# A helical minibinder against ribosomal protein uS17

How can a pair of helices grip a surface where long, positively charged side chains lie among exposed hydrophobic ones? A binder must cover the nonpolar patches without burying charges that have no partner. That is the problem posed by this mostly β-strand site on small ribosomal subunit protein uS17 from the Parcubacteria group.

Target sequence: MTKEKEKKDNNQVESGQTRLRLLQGKVVGGKMSKTVVVLVNRFKQHPKYKKRYLISKKYKAHNESGQYEVGDRVIIKECRPMSRDKKWIVVEKR

Starting binder, 90 residues: PSEEELEEREEELEEEIIENFELLKELLQKINDYDEMIDLVDSLEFQIMYDLEDYPELKDFIKELKKELDKMFKYMYKLAEKIYKEKQNQ

Predicted starting complex, target first:
Amino acid sequence: MTKEKEKKDNNQVESGQTRLRLLQGKVVGGKMSKTVVVLVNRFKQHPKYKKRYLISKKYKAHNESGQYEVGDRVIIKECRPMSRDKKWIVVEKR
Amino acid sequence: PSEEELEEREEELEEEIIENFELLKELLQKINDYDEMIDLVDSLEFQIMYDLEDYPELKDFIKELKKELDKMFKYMYKLAEKIYKEKQNQ
């Protein structure tokens, strides 16, 4: 049994397997120093109807070097919260 | 895990991937902006490749699956370009 298969069905049981999530998105904004807003698209399955659908969500991510700009495709990594709304950090540009 | 259990997991993974590609095709027809089309193809590619790491027991199958995925994504990028050009001719 893969923990991932069973966990997807059981949704975060004890193992909330703590592999930090990586997401890919596009920088769409960034008004504050060292913070960018990243739009992430994810393909998901509706748990009740089993139909697949798209979810788009914006994430605030820390941009330590200040090098990422609007239009950049980036990978963000889950990290411990830096602020109430900032739980992600940009780790590379694609 | 038995050979039968592994085969079942492989089929489930393939089905999920196929369903995602079908949704991607449907969405590309609705999008007019080329950069948005490419962003969406990129997003699925990253998601699938990242999610495959959750199946270490299927590594040999995944090695072969990635070869097919490379071909499928090359096709999807070409399809996005074709759809975009067709809309430009409207």

All structures and binding changes described here are a model's predictions, not experimental observations. Each variant is compared with the baseline, the best design up to that point.

## F46M

F46M is predicted to be harmful. Phe46, on the binder's second helix, lies against target Leu22, Leu23, Gln24 and Ile75. Methionine keeps Gln24 and reaches Arg94 but leaves the hydrophobic residues, suggesting that a flexible chain covers this patch less well than a flat ring.

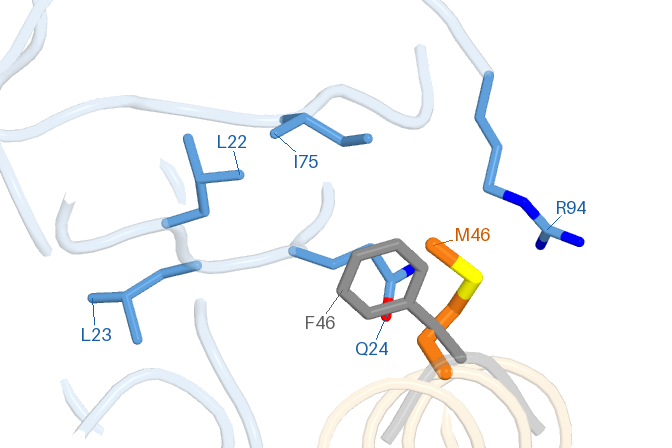
F46M beside target Leu22, Leu23, Gln24, Ile75 and Arg94, with the old side chain in gray, the new one in orange and target residues in blue. Throughout, dashed lines are the polar contacts of just the one model drawn; only those that persist from model to model count as bonds in the text.

## R9A

R9A is predicted to be harmless, with binding about the same. Neither arginine nor alanine at this first-helix position makes lasting contact with the target. The baseline keeps Arg9.

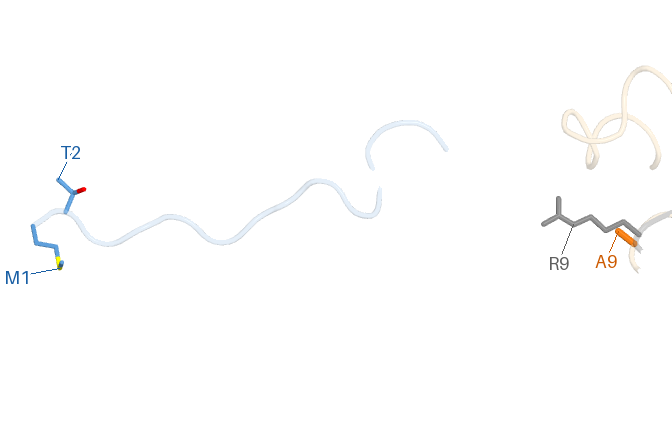
R9A, shown with target Met1 and Thr2.

## Y55P

With Y55P, predicted affinity decreases sharply, and the variant cannot be placed reliably on the target. Binder Tyr55 sits in a loop with no persistent target contact, so lost contacts do not explain this. Proline may distort the backbone just beyond the second helix.

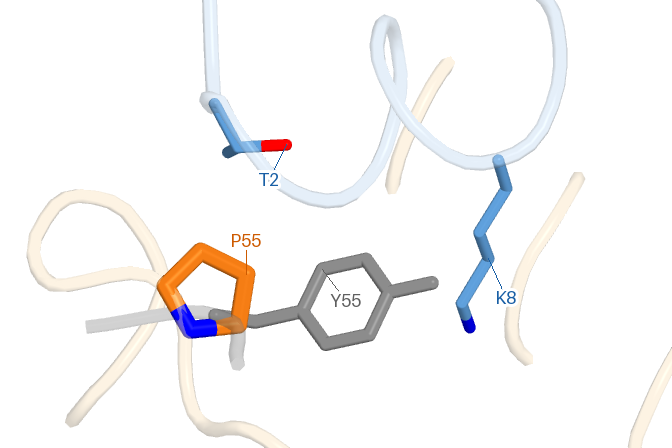
Y55P laid onto the baseline pose, with target Thr2 and Lys8.

## L24W

L24W is a much poorer predicted binder. Leu24, on the binder's first helix, rests against target Phe43, whereas the tryptophan variant finds no dependable binding position. The indole is probably too bulky for the space beside that ring.

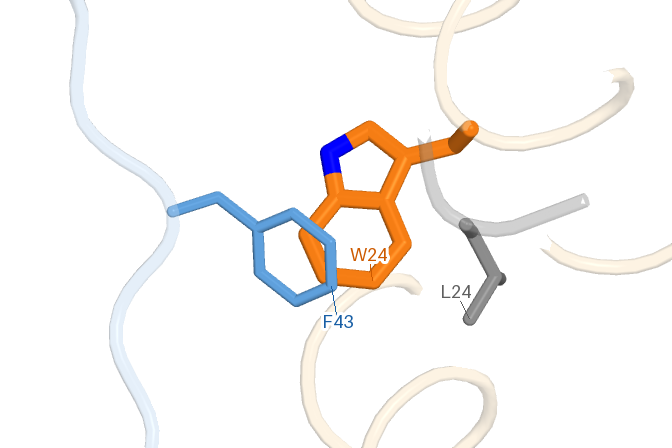
L24W laid onto the baseline pose, next to target Phe43.

## L44I

Predicted binding is far weaker with L44I. Binder Leu44 meets target Phe43 from the second helix, and with isoleucine the docking becomes uncertain. The two side chains are equal in size and similarly hydrophobic, so the position of the branch seems to matter.

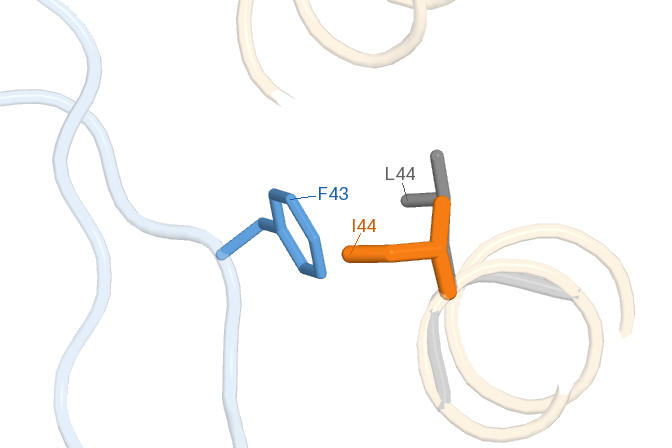
L44I laid onto the baseline pose, next to target Phe43.

## L40F

L40F is predicted to be very harmful. Leu40, in the binder's second helix, touches target Asn41, Phe43 and Leu54, and phenylalanine loses Phe43. Binder Ser43 gains a hydrogen bond to target Gln24, but binder Glu16 loses its salt bridge to Arg52. The larger ring may prevent the helices from seating properly.

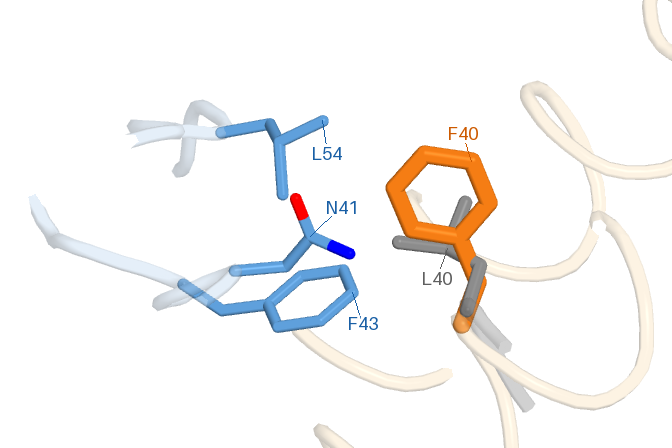
L40F among target Asn41, Phe43 and Leu54.

## L44K

L44K greatly decreases predicted affinity. Where the binder's leucine lies against target Phe43, lysine leaves no well-defined complex. Like isoleucine it lacks leucine's shape, and it also brings a charge that is likely costly to bury.

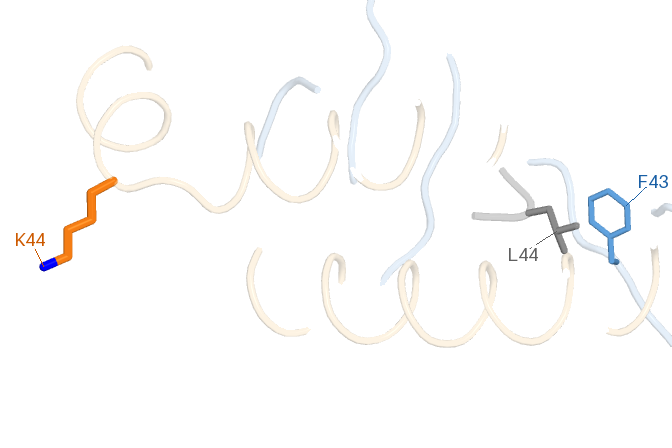
L44K laid onto the baseline pose, next to target Phe43.

## D42S

D42S is predicted to be helpful. Asp42, on the binder's second helix, forms a salt bridge with target Arg73, while serine only grazes Gln24, Arg73 and Arg94. The contacts do not explain the gain, though a small neutral group may be easier to fit here and binder Asp39 already pairs with Arg73. This variant becomes the baseline.

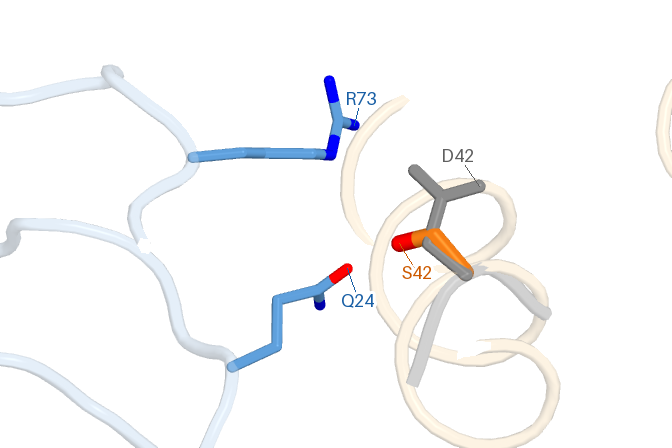
D42S near target Gln24 and Arg73.

## E16D

Predicted binding becomes much weaker with E16D. Glu16, on the binder's first helix, lies along target Arg52 and forms a salt bridge with it. Aspartate keeps the charge, yet the model no longer settles on a binding position. The shorter side chain may lack the reach, and it also favors helices less.

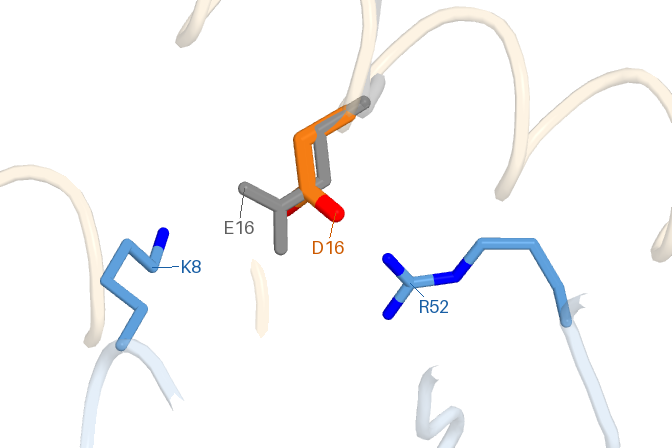
E16D laid onto the baseline pose, with target Lys8 and Arg52.

## Q47L

Q47L gives a far poorer predicted binder, with no trustworthy placement. Gln47, in the binder's second helix, both leans on target Phe43 and hydrogen-bonds to its backbone. Leucine cannot make that bond, which plausibly holds the helix in register at the edge of the strand.

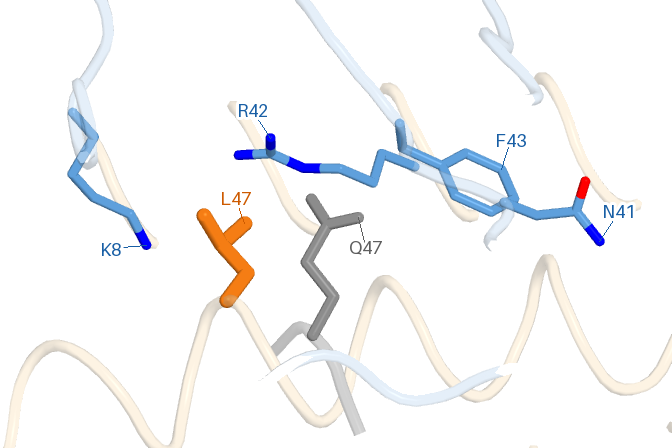
Q47L laid onto the baseline pose, with target Lys8, Asn41, Arg42 and Phe43.

## N20S

Predicted affinity decreases with N20S. Serine retains the hydrogen bond that Asn20 makes from the binder's first helix to target Arg52, but binder Glu16 loses both its packing and its salt bridge with that arginine. Asparagine may hold Arg52 where Glu16 can also reach it.

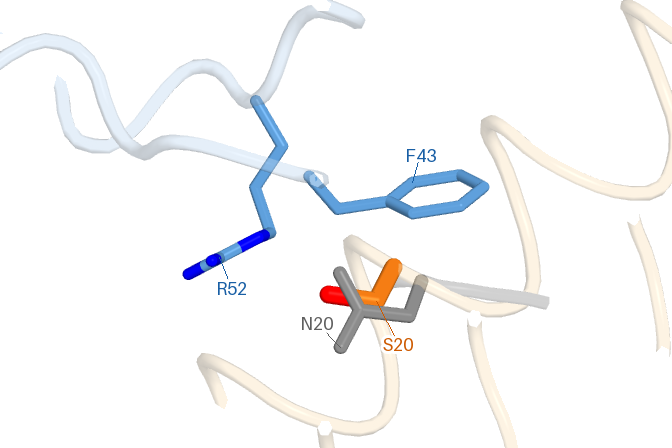
N20S near target Phe43 and Arg52.

## E19G

E19G is a better predicted binder. Glu19, on the binder's first helix, lies against target Arg52 without a salt bridge, and glycine hardly meets it. Binder Leu27 also loses contact with target Phe43. These losses do not account for the gain, especially as glycine usually destabilizes helices, though Arg52 may be less crowded. The baseline now carries D42S/E19G.

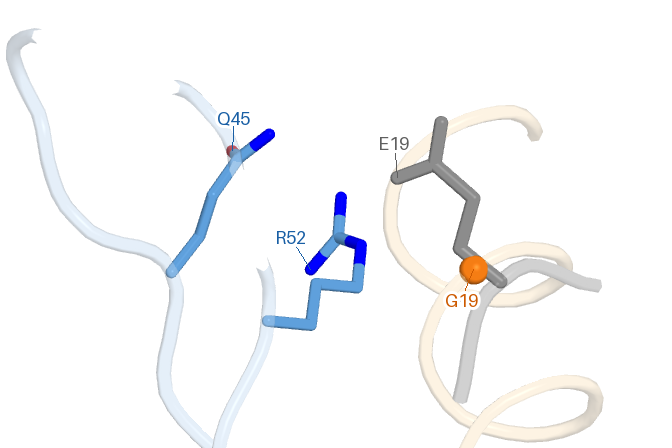
E19G near target Gln45 and Arg52.

## L24W in the D42S/E19G background

On this baseline, L24W is again predicted to be very harmful. Binder Leu24 still contacts target Phe43, and tryptophan still leaves the docking unresolved. The changes carried forward do not appear to make room for it.

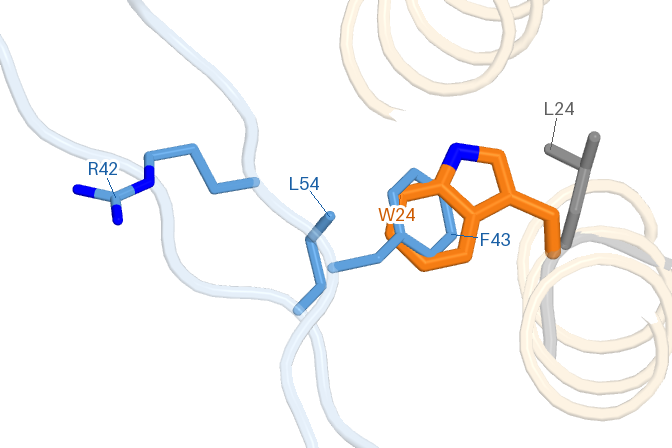
L24W laid onto the baseline pose, with target Arg42, Phe43 and Leu54.

## F46V

F46V makes predicted binding far weaker. Like methionine, valine at binder position 46 touches target Gln24 and Arg94 while giving up Leu22, Leu23 and Ile75. A new salt bridge from binder Glu45 to Arg94 does not compensate. Both replacements suggest that this patch needs the breadth of the ring.

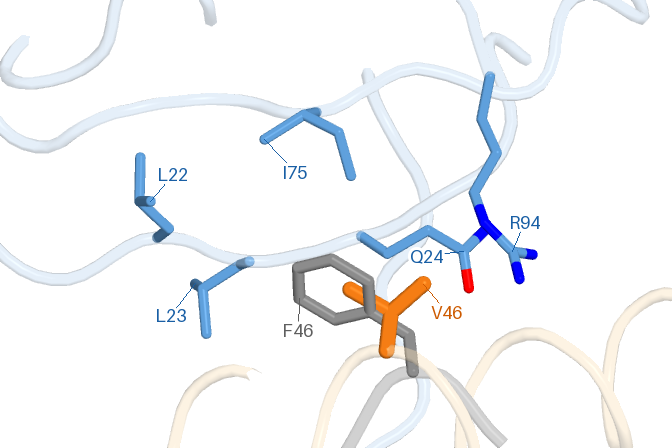
F46V with target Leu22, Leu23, Gln24, Ile75 and Arg94.

## L44F

Predicted affinity decreases steeply with L44F. The binder shifts, and its residue 44 moves from target Phe43 to Gln24 and Ile75. Binder Leu23 and Leu24 also leave Phe43, and Asp39 stops packing against target Lys26. Together with isoleucine and lysine, this points to a space closely matched to leucine.

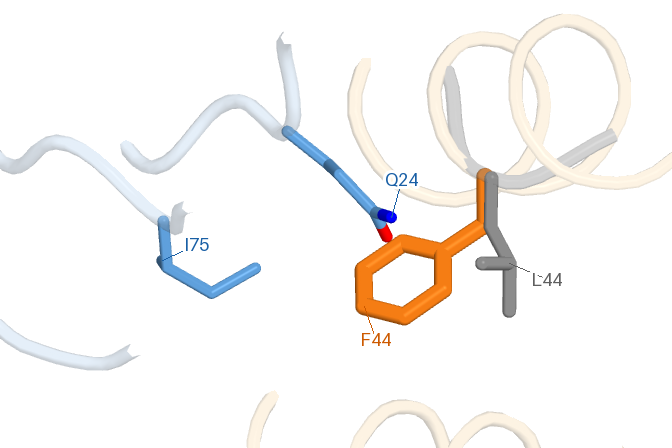
L44F with target Gln24 and Ile75, the earlier binder laid onto the new pose.

## L40F in the D42S/E19G background

Here too, L40F is a much poorer predicted binder. Phenylalanine keeps target Asn41 and Leu54 but loses leucine's contact with Phe43, and this time the whole binder moves. The repeated loss suggests a poor fit for the ring in either background.

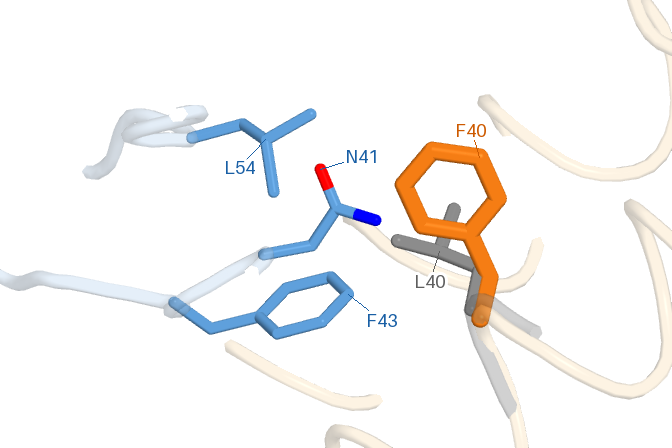
L40F beside target Asn41, Phe43 and Leu54.

## Y50E

Predicted binding is stronger with Y50E. Tyr50, on the binder's second helix, hydrogen-bonds to target Arg19 and rests on Arg19 and Leu22. Glutamate keeps the Leu22 contact and engages Arg19 through a salt bridge and a hydrogen bond involving backbone, while binder Asp54 gains a salt bridge to target Arg21. An acid probably suits this arginine-rich loop better than a ring does. The change is kept.

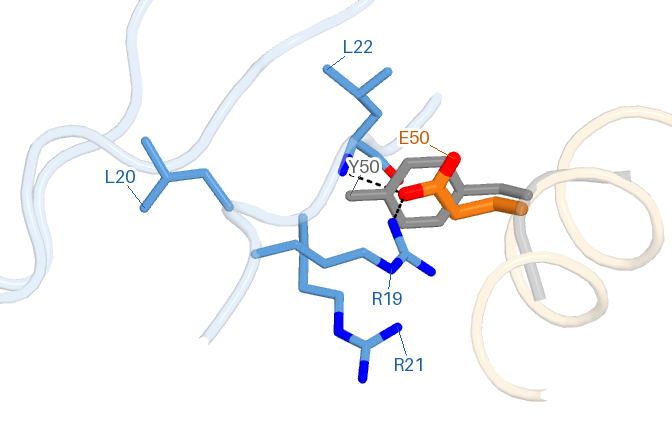
Y50E with target Arg19, Leu20, Arg21 and Leu22, the earlier binder laid onto the new pose.

## The resulting design

The best design carries E19G/D42S/Y50E. Its interface is modelled with confidence, and its predicted binding is far stronger than that of the starting binder.

Final sequence: PSEEELEEREEELEEEIIGNFELLKELLQKINDYDEMIDLVSSLEFQIMEDLEDYPELKDFIKELKKELDKMFKYMYKLAEKIYKEKQNQ

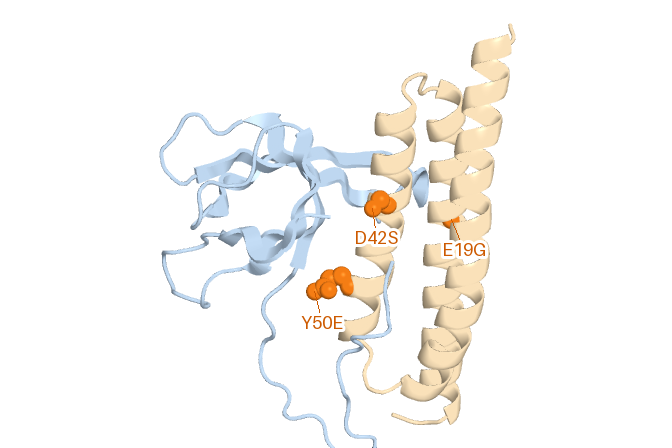
The final complex, with the target in pale blue, the binder in pale orange and the side chains that differ from the start as orange spheres.

## What this target wants

The predictions favor a close-fitting collar around target Phe43, built from binder Leu23, Leu24, Leu40 and Leu44, with Leu27 covering target Leu54. They prefer leucine to every alternative tried at 24, 40 and 44. They also favor binder Phe46 across target Leu22, Leu23, Gln24 and Ile75, and Gln47 bonded to the backbone of target Phe43.

Around this core, they favor well-placed polar and acidic groups. Binder Glu16 and Asn20 engage target Arg52, both through hydrogen bonds in the final model. Binder Asp39 pairs with Lys26 and Arg73, while Glu50, Asp51 and Asp54 meet the target's Arg19, Arg42 and Arg21. Acids are not preferred everywhere, however: glycine does better at binder position 19, as does serine at 42, which finally hydrogen-bonds to target Gln24.

The changes to avoid, by these predictions, are extra bulk, altered branching or charge among the leucines, loss of the ring at 46 or the amide at 47, shorter side chains at 16 and 20, and proline at 55.